# Substitutions in a Nanobody Modelled Against a TfoX/Sxy Family Protein

On the TfoX/Sxy family protein from Stappia, the surface covered by this nanobody is largely helical, mixing hydrophobic and charged side chains beside a short loop. All structures and outcomes here are computed predictions, and binding has not been measured.

Target sequence: MTVGATLEWLSEQLEILGPLRIKRMFGGAGLFASDVMFALEIDGAAYFKVDDATRPDFEAAGSEPFIYRTKVRTVATSYWRVPDHLLDEPDELVEWGGRALAAARREAAAKPAKKRKRKSEE

Starting nanobody: QVQLQESGGGLVQAGGSLRLSCAASGSIVSKAITTWYRQAPGKQREWVATMLRGGLPTYASSVEGRFTLSRDNAKNTVYLQMNSLKPEDTAVYYCNLKRGRSSYWGQGTQVTVSS

Numbering is sequential along each chain, rather than by an antibody scheme. Substitutions are always in the binder, and each trial modifies the running best, initially the starting nanobody.

## Trial 1

Thr35 to Val changes a CDR1 residue that grazes target Ile16. In CDR2, Leu56 to Trp replaces a side chain lying against target Arg99 and Ala102, while Gly100 to His alters a CDR3 residue whose backbone hydrogen-bonds to target Asp91.

The variant is predicted to bind far worse and is discarded. His100 keeps the backbone bond, but Trp56 packs only against Ala102, and binder Ile33 loses target Ile16. Binder Arg53 gains contact with target Glu95. Lost packing may contribute, although no single substitution can be blamed.

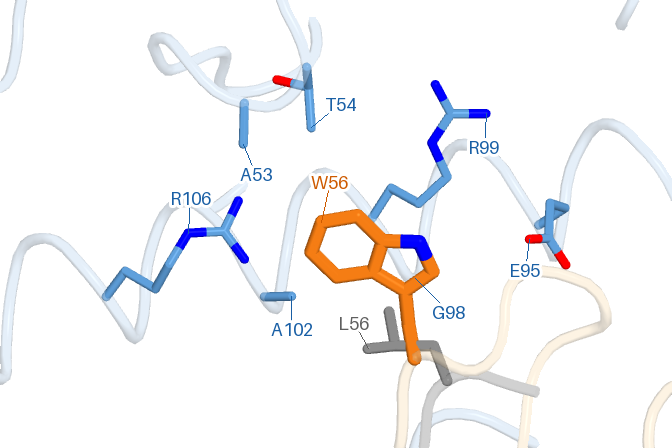
Leu56 to Trp near target Arg99 and Ala102, with the old side chain gray, the new one orange and target residues blue. Each close-up shows one of several predicted models, with close polar atoms joined by dashes; a bond that most other predictions lack is treated as absent in the text.

## Trial 2

Ile33 to Leu reshapes a CDR1 contact with target Ile16 and Val94. Leu52 to Arg puts a charge where CDR2 rests on target Glu95 and Gly98.

The calculation strongly disfavors the pair, leaving the running best unchanged. No reliable pose emerges. Glycine exposes the helix surface, which may suit a compact hydrophobic partner better than arginine.

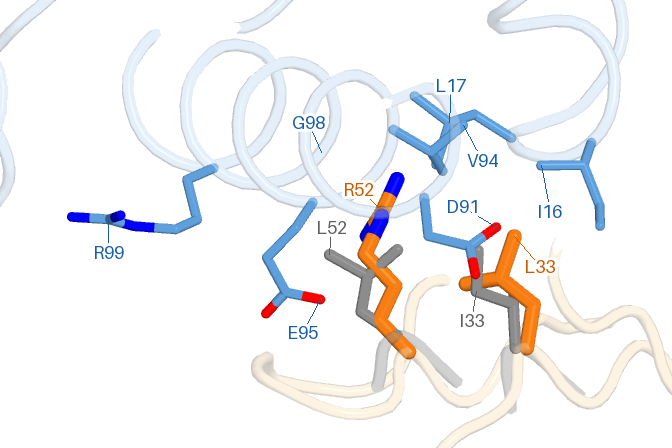
Leu52 to Arg and Ile33 to Leu, overlaid on the earlier pose near target Ile16, Val94, Glu95 and Gly98.

## Trial 3

CDR3 receives Asn96 to His, Arg99 to Lys and Gly100 to Pro. Binder Asn96 has no steady contact, Arg99 brushes target Asp91, and Gly100 bonds to that aspartate through its backbone.

This set is far inferior by the score and is dropped. The binder cannot be placed with confidence. Proline restricts the backbone and lacks an amide hydrogen, so it plausibly disrupts the approach to Asp91.

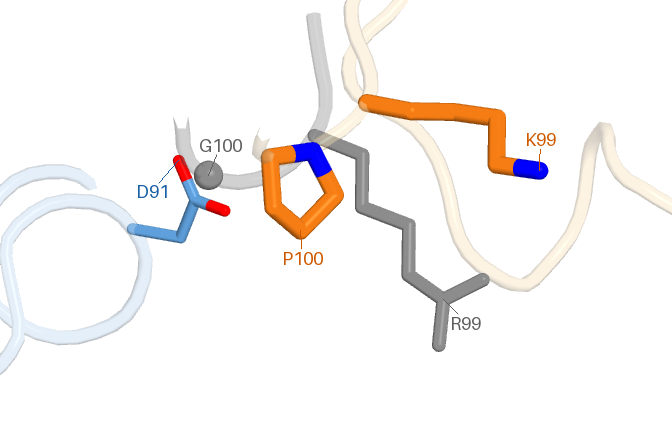
Gly100 to Pro and Arg99 to Lys beside target Asp91.

## Trial 4

Leu52 to Tyr enlarges the residue lying on target Glu95 and Gly98, and Asn96 to His again changes a position without steady contact.

The modelled interface deteriorates sharply, so neither is kept. With the pose uncertain, crowding by the ring is only a possibility; His96 could also be responsible.

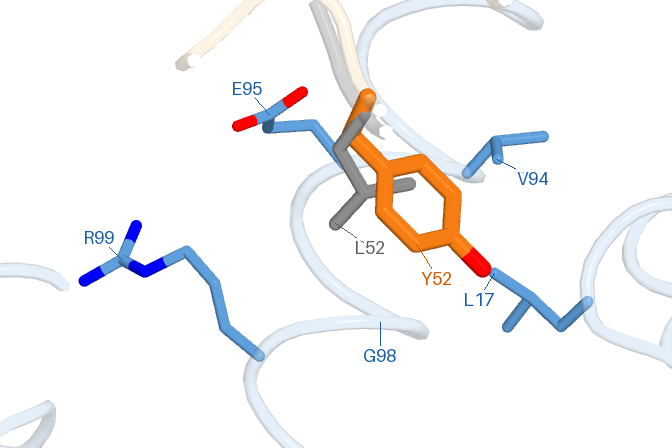
Leu52 to Tyr, overlaid on the earlier pose near target Glu95 and Gly98.

## Trial 5

Gly54 to Arg adds a long side chain where the CDR2 backbone hydrogen-bonds to target Glu95. Binder Arg99 to Tyr changes a slight contact with target Asp91.

Together they are predicted to impair binding severely and are rejected. No dependable pose remains to explain why, though arginine may be awkward to accommodate at position 54.

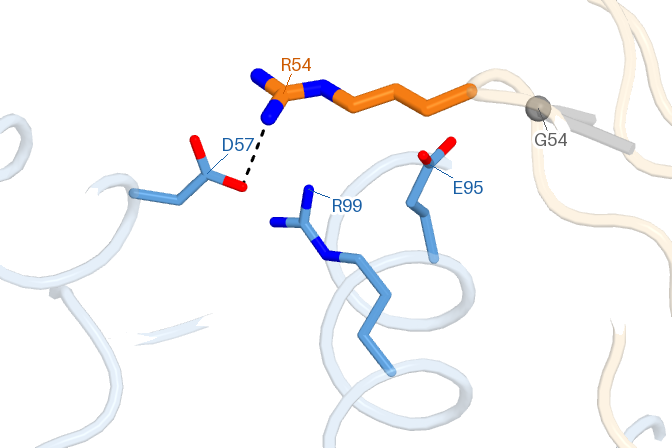
Gly54 to Arg near target Glu95 and Arg99.

## Trial 6

Leu52 to Asn makes the contact with target Glu95 and Gly98 polar. Tyr59 to Phe removes a hydroxyl from a CDR2 residue that skims target Arg105.

The calculation heavily disfavors this variant, and the starting design stands. Again the pose is uncertain. Asparagine is close to leucine in size, suggesting that hydrophobic character matters here as well as shape.

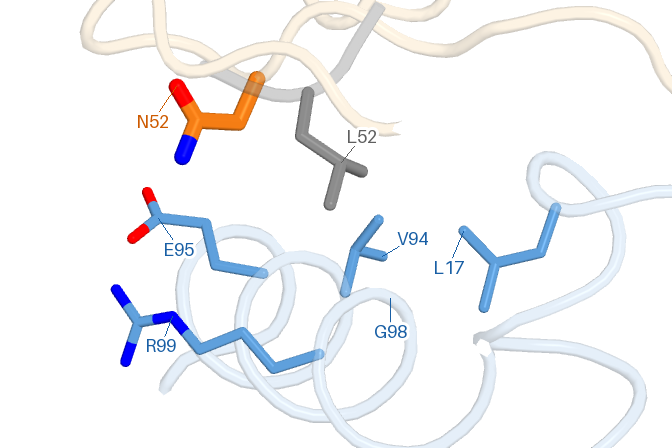
Leu52 to Asn near target Val94, Glu95 and Gly98.

## Trial 7

Thr58 to Gln lengthens a CDR2 residue hydrogen-bonded to target Arg105. Lys98 to Arg changes a CDR3 side chain resting on target Ile16.

The pair is predicted to improve binding and becomes the running best. Gln58 retains Arg105 and also bonds to the backbone of target Gly98. Arg98 keeps Ile16 and forms a salt bridge with target Asp91, against which binder Ile33 now packs. Greater reach at either position could explain the gain.

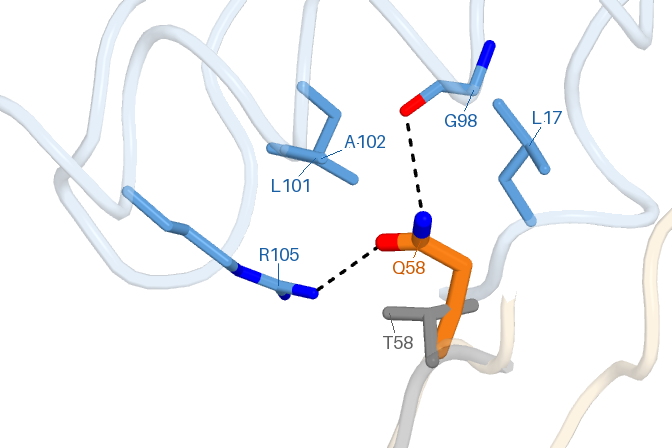
Thr58 to Gln near target Gly98 and Arg105.

## Trial 8

Thr34 to Ser trims a CDR1 residue with no steady contact. Gln58 to Asn shortens the amide linking target Arg105 and the Gly98 backbone.

The result is superior by the score, and both substitutions carry forward. Asn58 holds Arg105 but switches its other bond to the backbone of target Leu17, while Ser34 stays out of contact. The shorter amide may fit better, or Ser34 may act indirectly.

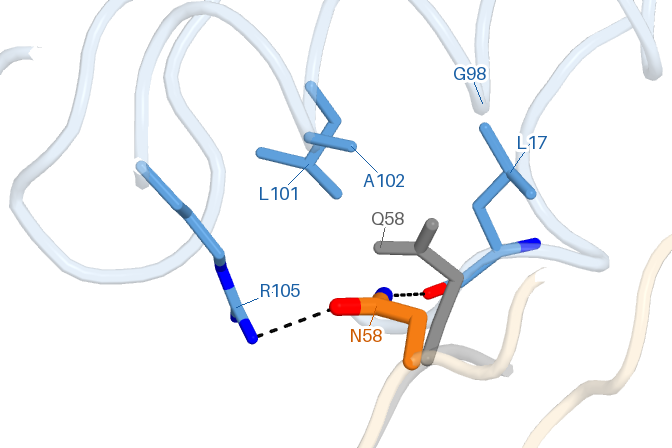
Gln58 to Asn near target Leu17, Gly98 and Arg105.

## Trial 9

CDR2 takes Leu52 to Phe, Arg53 to Lys and Leu56 to Ser. Leu52 covers target Val94, Glu95 and Gly98, and Leu56 meets target Arg99 and Ala102. Arg53 lies against target Asp91, pairs with Glu92 and bonds through its backbone to Glu95.

Binding is predicted to be much worse, so the running best stays. No trustworthy pose is found. Several contacts are disturbed at once, but every replacement of Leu52 so far has accompanied this outcome.

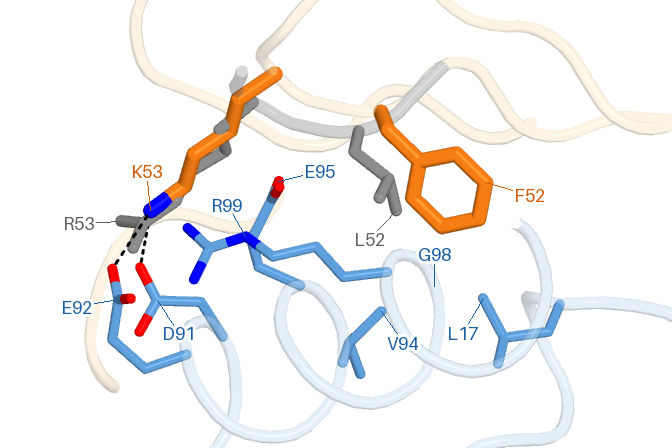
Leu52 to Phe and Arg53 to Lys near target Asp91, Glu92, Glu95 and Gly98.

## Trial 10

Gly54 to Ser adds a hydroxyl beside the backbone bond to target Glu95. Ser102 to Thr changes a CDR3 residue lacking steady contact.

The calculation favors the pair, which joins the running best. Ser54 preserves the backbone bond and adds a side-chain hydrogen bond to Glu95. Because Thr102 remains uninvolved, serine is the likelier contributor.

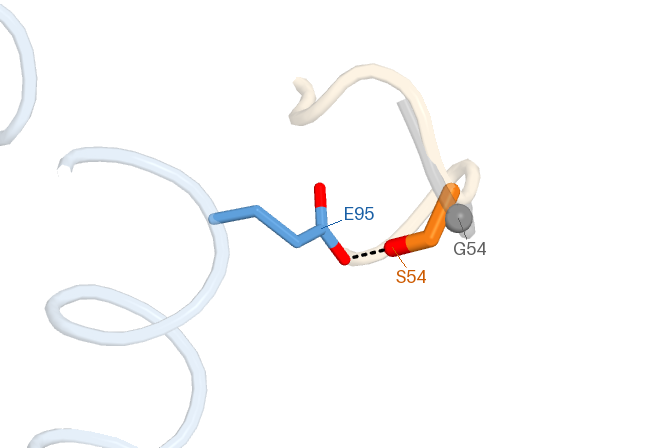
Gly54 to Ser beside target Glu95.

## Trial 11

Asn58 to Asp puts a negative charge on the residue bonded to target Arg105 and the Leu17 backbone. Arg98 to Leu replaces a side chain that packs on target Ile16 and pairs with Asp91. Binder Arg99 to Val changes another that only grazes Asp91.

The modelled interface improves, and all three are retained. Asp58 gives up the Leu17 bond and forms a salt bridge with Arg105. Leu98 packs against Ile16, Asp91 and Val94, while Val99 remains peripheral.

Elsewhere, binder Arg53 takes over the salt bridge to Asp91, and framework Trp47 bonds to the target Ile16 backbone. Binder Ile33 gains target Glu95, though Leu56 loses target Arg99. Charge pairing and hydrophobic coverage probably share the credit.

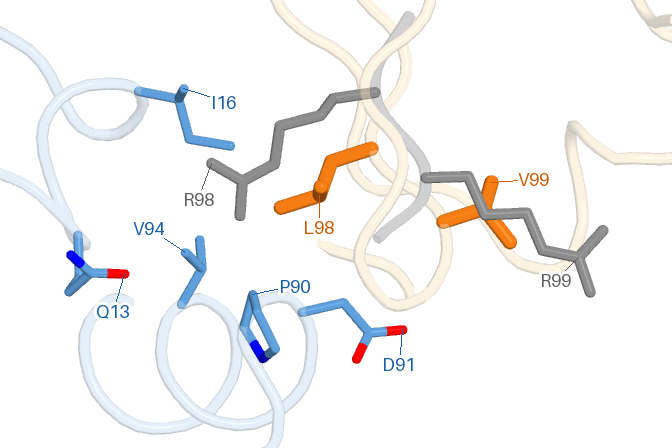
Arg98 to Leu and Arg99 to Val near target Ile16, Asp91 and Val94.

## Trial 12

Thr50 to Ile removes a CDR2 hydroxyl bonded to the backbone of target Ile16. Leu56 to Tyr places a ring at the contact with target Ala102.

Predicted binding is essentially unchanged, and the running best is kept. Ile50 packs against target Ile16 and Leu17, perhaps compensating for the lost bond. Tyr56 still meets Ala102, so an aromatic ring can evidently fit there.

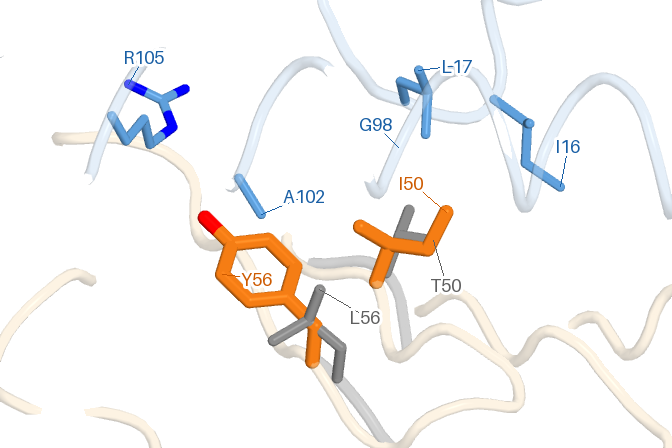
Thr50 to Ile and Leu56 to Tyr near target Ile16, Leu17 and Ala102.

## Trial 13

Ile33 to Thr and Leu98 to Val shrink two residues that pack against target Ile16, Asp91 and Val94; Ile33 also reaches Glu95.

The variant is about equal by the score and is not adopted. Thr33 keeps Ile16 and Val94, but Val98 merely brushes Asp91. Binder Trp47 loses its hydrogen bond and Arg53 its salt bridge to Glu95, while Asp58 gains packing on target Arg105. The contacts do not explain why these losses cost so little.

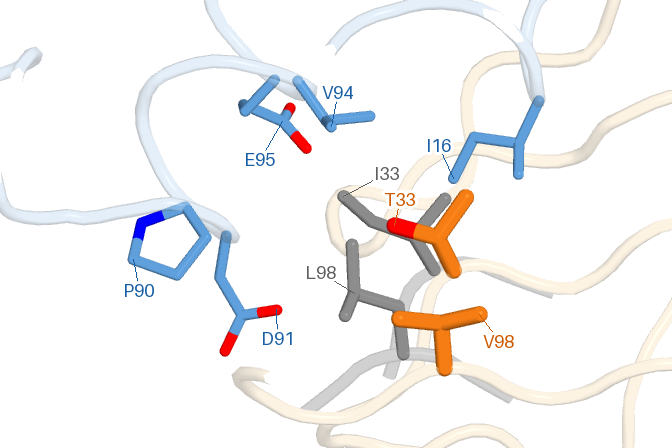
Ile33 to Thr and Leu98 to Val near target Ile16, Asp91 and Val94.

## Trial 14

Ile33 to Val shortens the side chain spanning target Ile16, Asp91, Val94 and Glu95. Gly100 to Val adds a branched side chain where the binder backbone bonds to Asp91.

The pair is predicted to impair binding and is set aside. Val33 retains only Val94, while Val100 preserves the backbone bonds. Lost contact with Ile16, which Thr33 kept, or reduced flexibility at position 100 may be responsible.

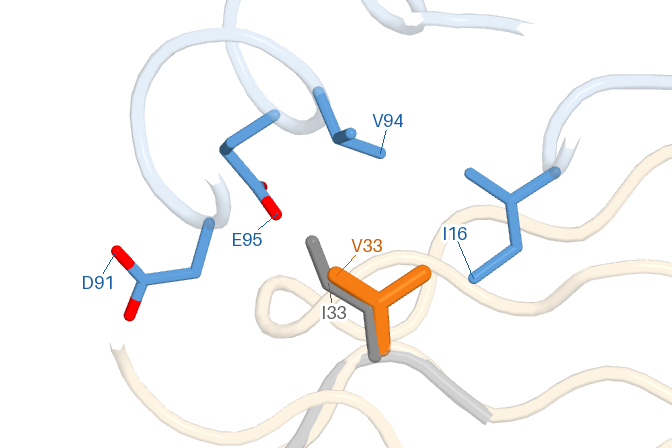
Ile33 to Val near target Ile16, Asp91, Val94 and Glu95.

## Trial 15

Ser54 to Lys replaces the hydroxyl bonded to target Glu95. Gly100 to Ser adds a small side chain at the backbone contact with target Asp91.

The calculation disfavors this variant, leaving the running best in place. Backbone bonds survive at both positions, but Lys54 loses the side-chain bond and forms no salt bridge in exchange. That loss is a plausible cause, as is a preference for glycine at position 100.

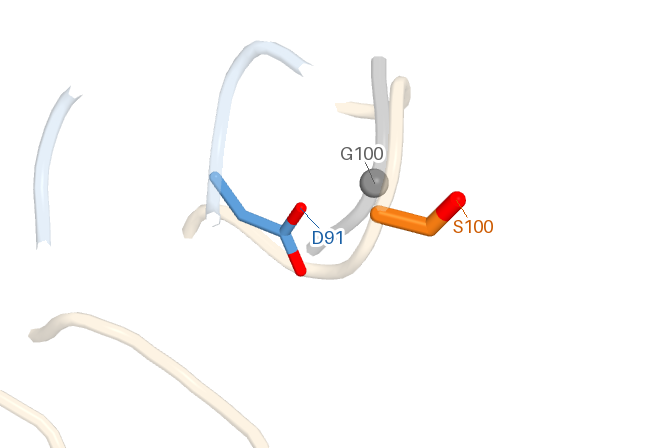
Gly100 to Ser beside target Asp91.

## Trial 16

Thr50 to Tyr replaces the residue bonded to the target Ile16 backbone, and Val99 to Lys restores a charge at the slight contact with target Asp91.

The modelled interface neither improves nor deteriorates appreciably, so neither substitution carries forward. Tyr50 exchanges the hydrogen bond for packing against target Leu17, apparently an even trade, and Lys99 stays marginal.

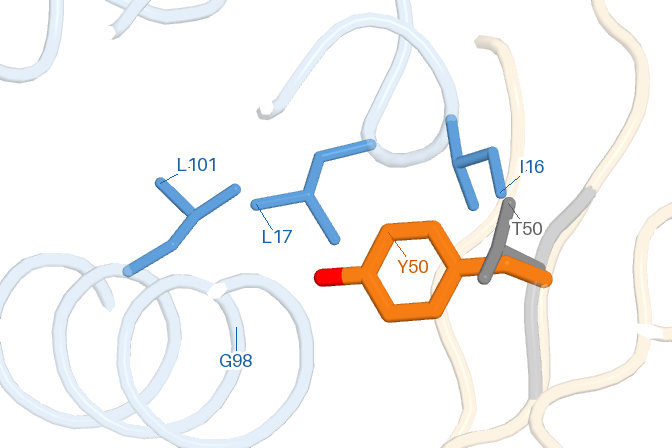
Thr50 to Tyr near target Ile16 and Leu17.

## The final design

The overall best comes from trial 11. It has a confidently modelled interface and is predicted to bind far better than the starting nanobody, from which it differs at Ser34, Ser54, Asp58, Leu98, Val99 and Thr102.

Final nanobody: QVQLQESGGGLVQAGGSLRLSCAASGSIVSKAISTWYRQAPGKQREWVATMLRSGLPDYASSVEGRFTLSRDNAKNTVYLQMNSLKPEDTAVYYCNLLVGRTSYWGQGTQVTVSS

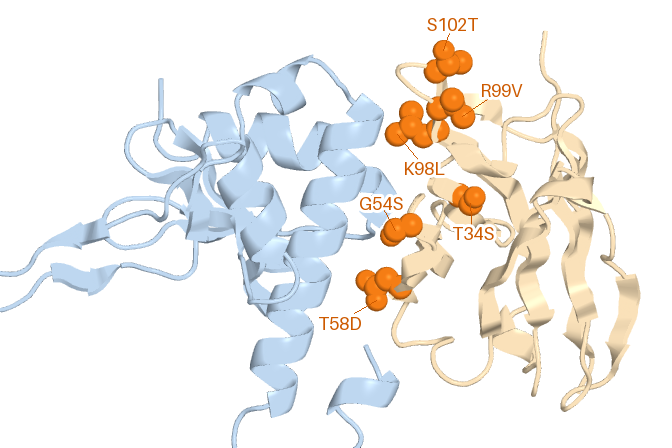
The final complex, with the target pale blue, the binder pale orange and side chains that differ from the start as orange spheres.

## What the target wants

The predictions favor hydrophobic coverage bordered by matched polar contacts. Binder Ile33 and Leu98 cover target Ile16 and Val94, although smaller residues are tolerated in one pairing. Trp47 lies across target Leu17, Gly18 and Pro19, and Leu52 rests on the helix at target Gly98.

The target's acidic Asp91, Glu92 and Glu95 suit a positive Arg53, a small hydrogen-bond donor at Ser54 and the backbone of Gly100. Binder Arg101 adds contacts with target Asp88 and Pro90. Target Arg105 suits a short acidic partner, Asp58. Binder positions 50, 56 and 99 appear more permissive.

The calculations argue against replacing Leu52 or Gly100, and against long basic side chains at position 54. Since no substitution is tested alone, these preferences remain inferences from combinations.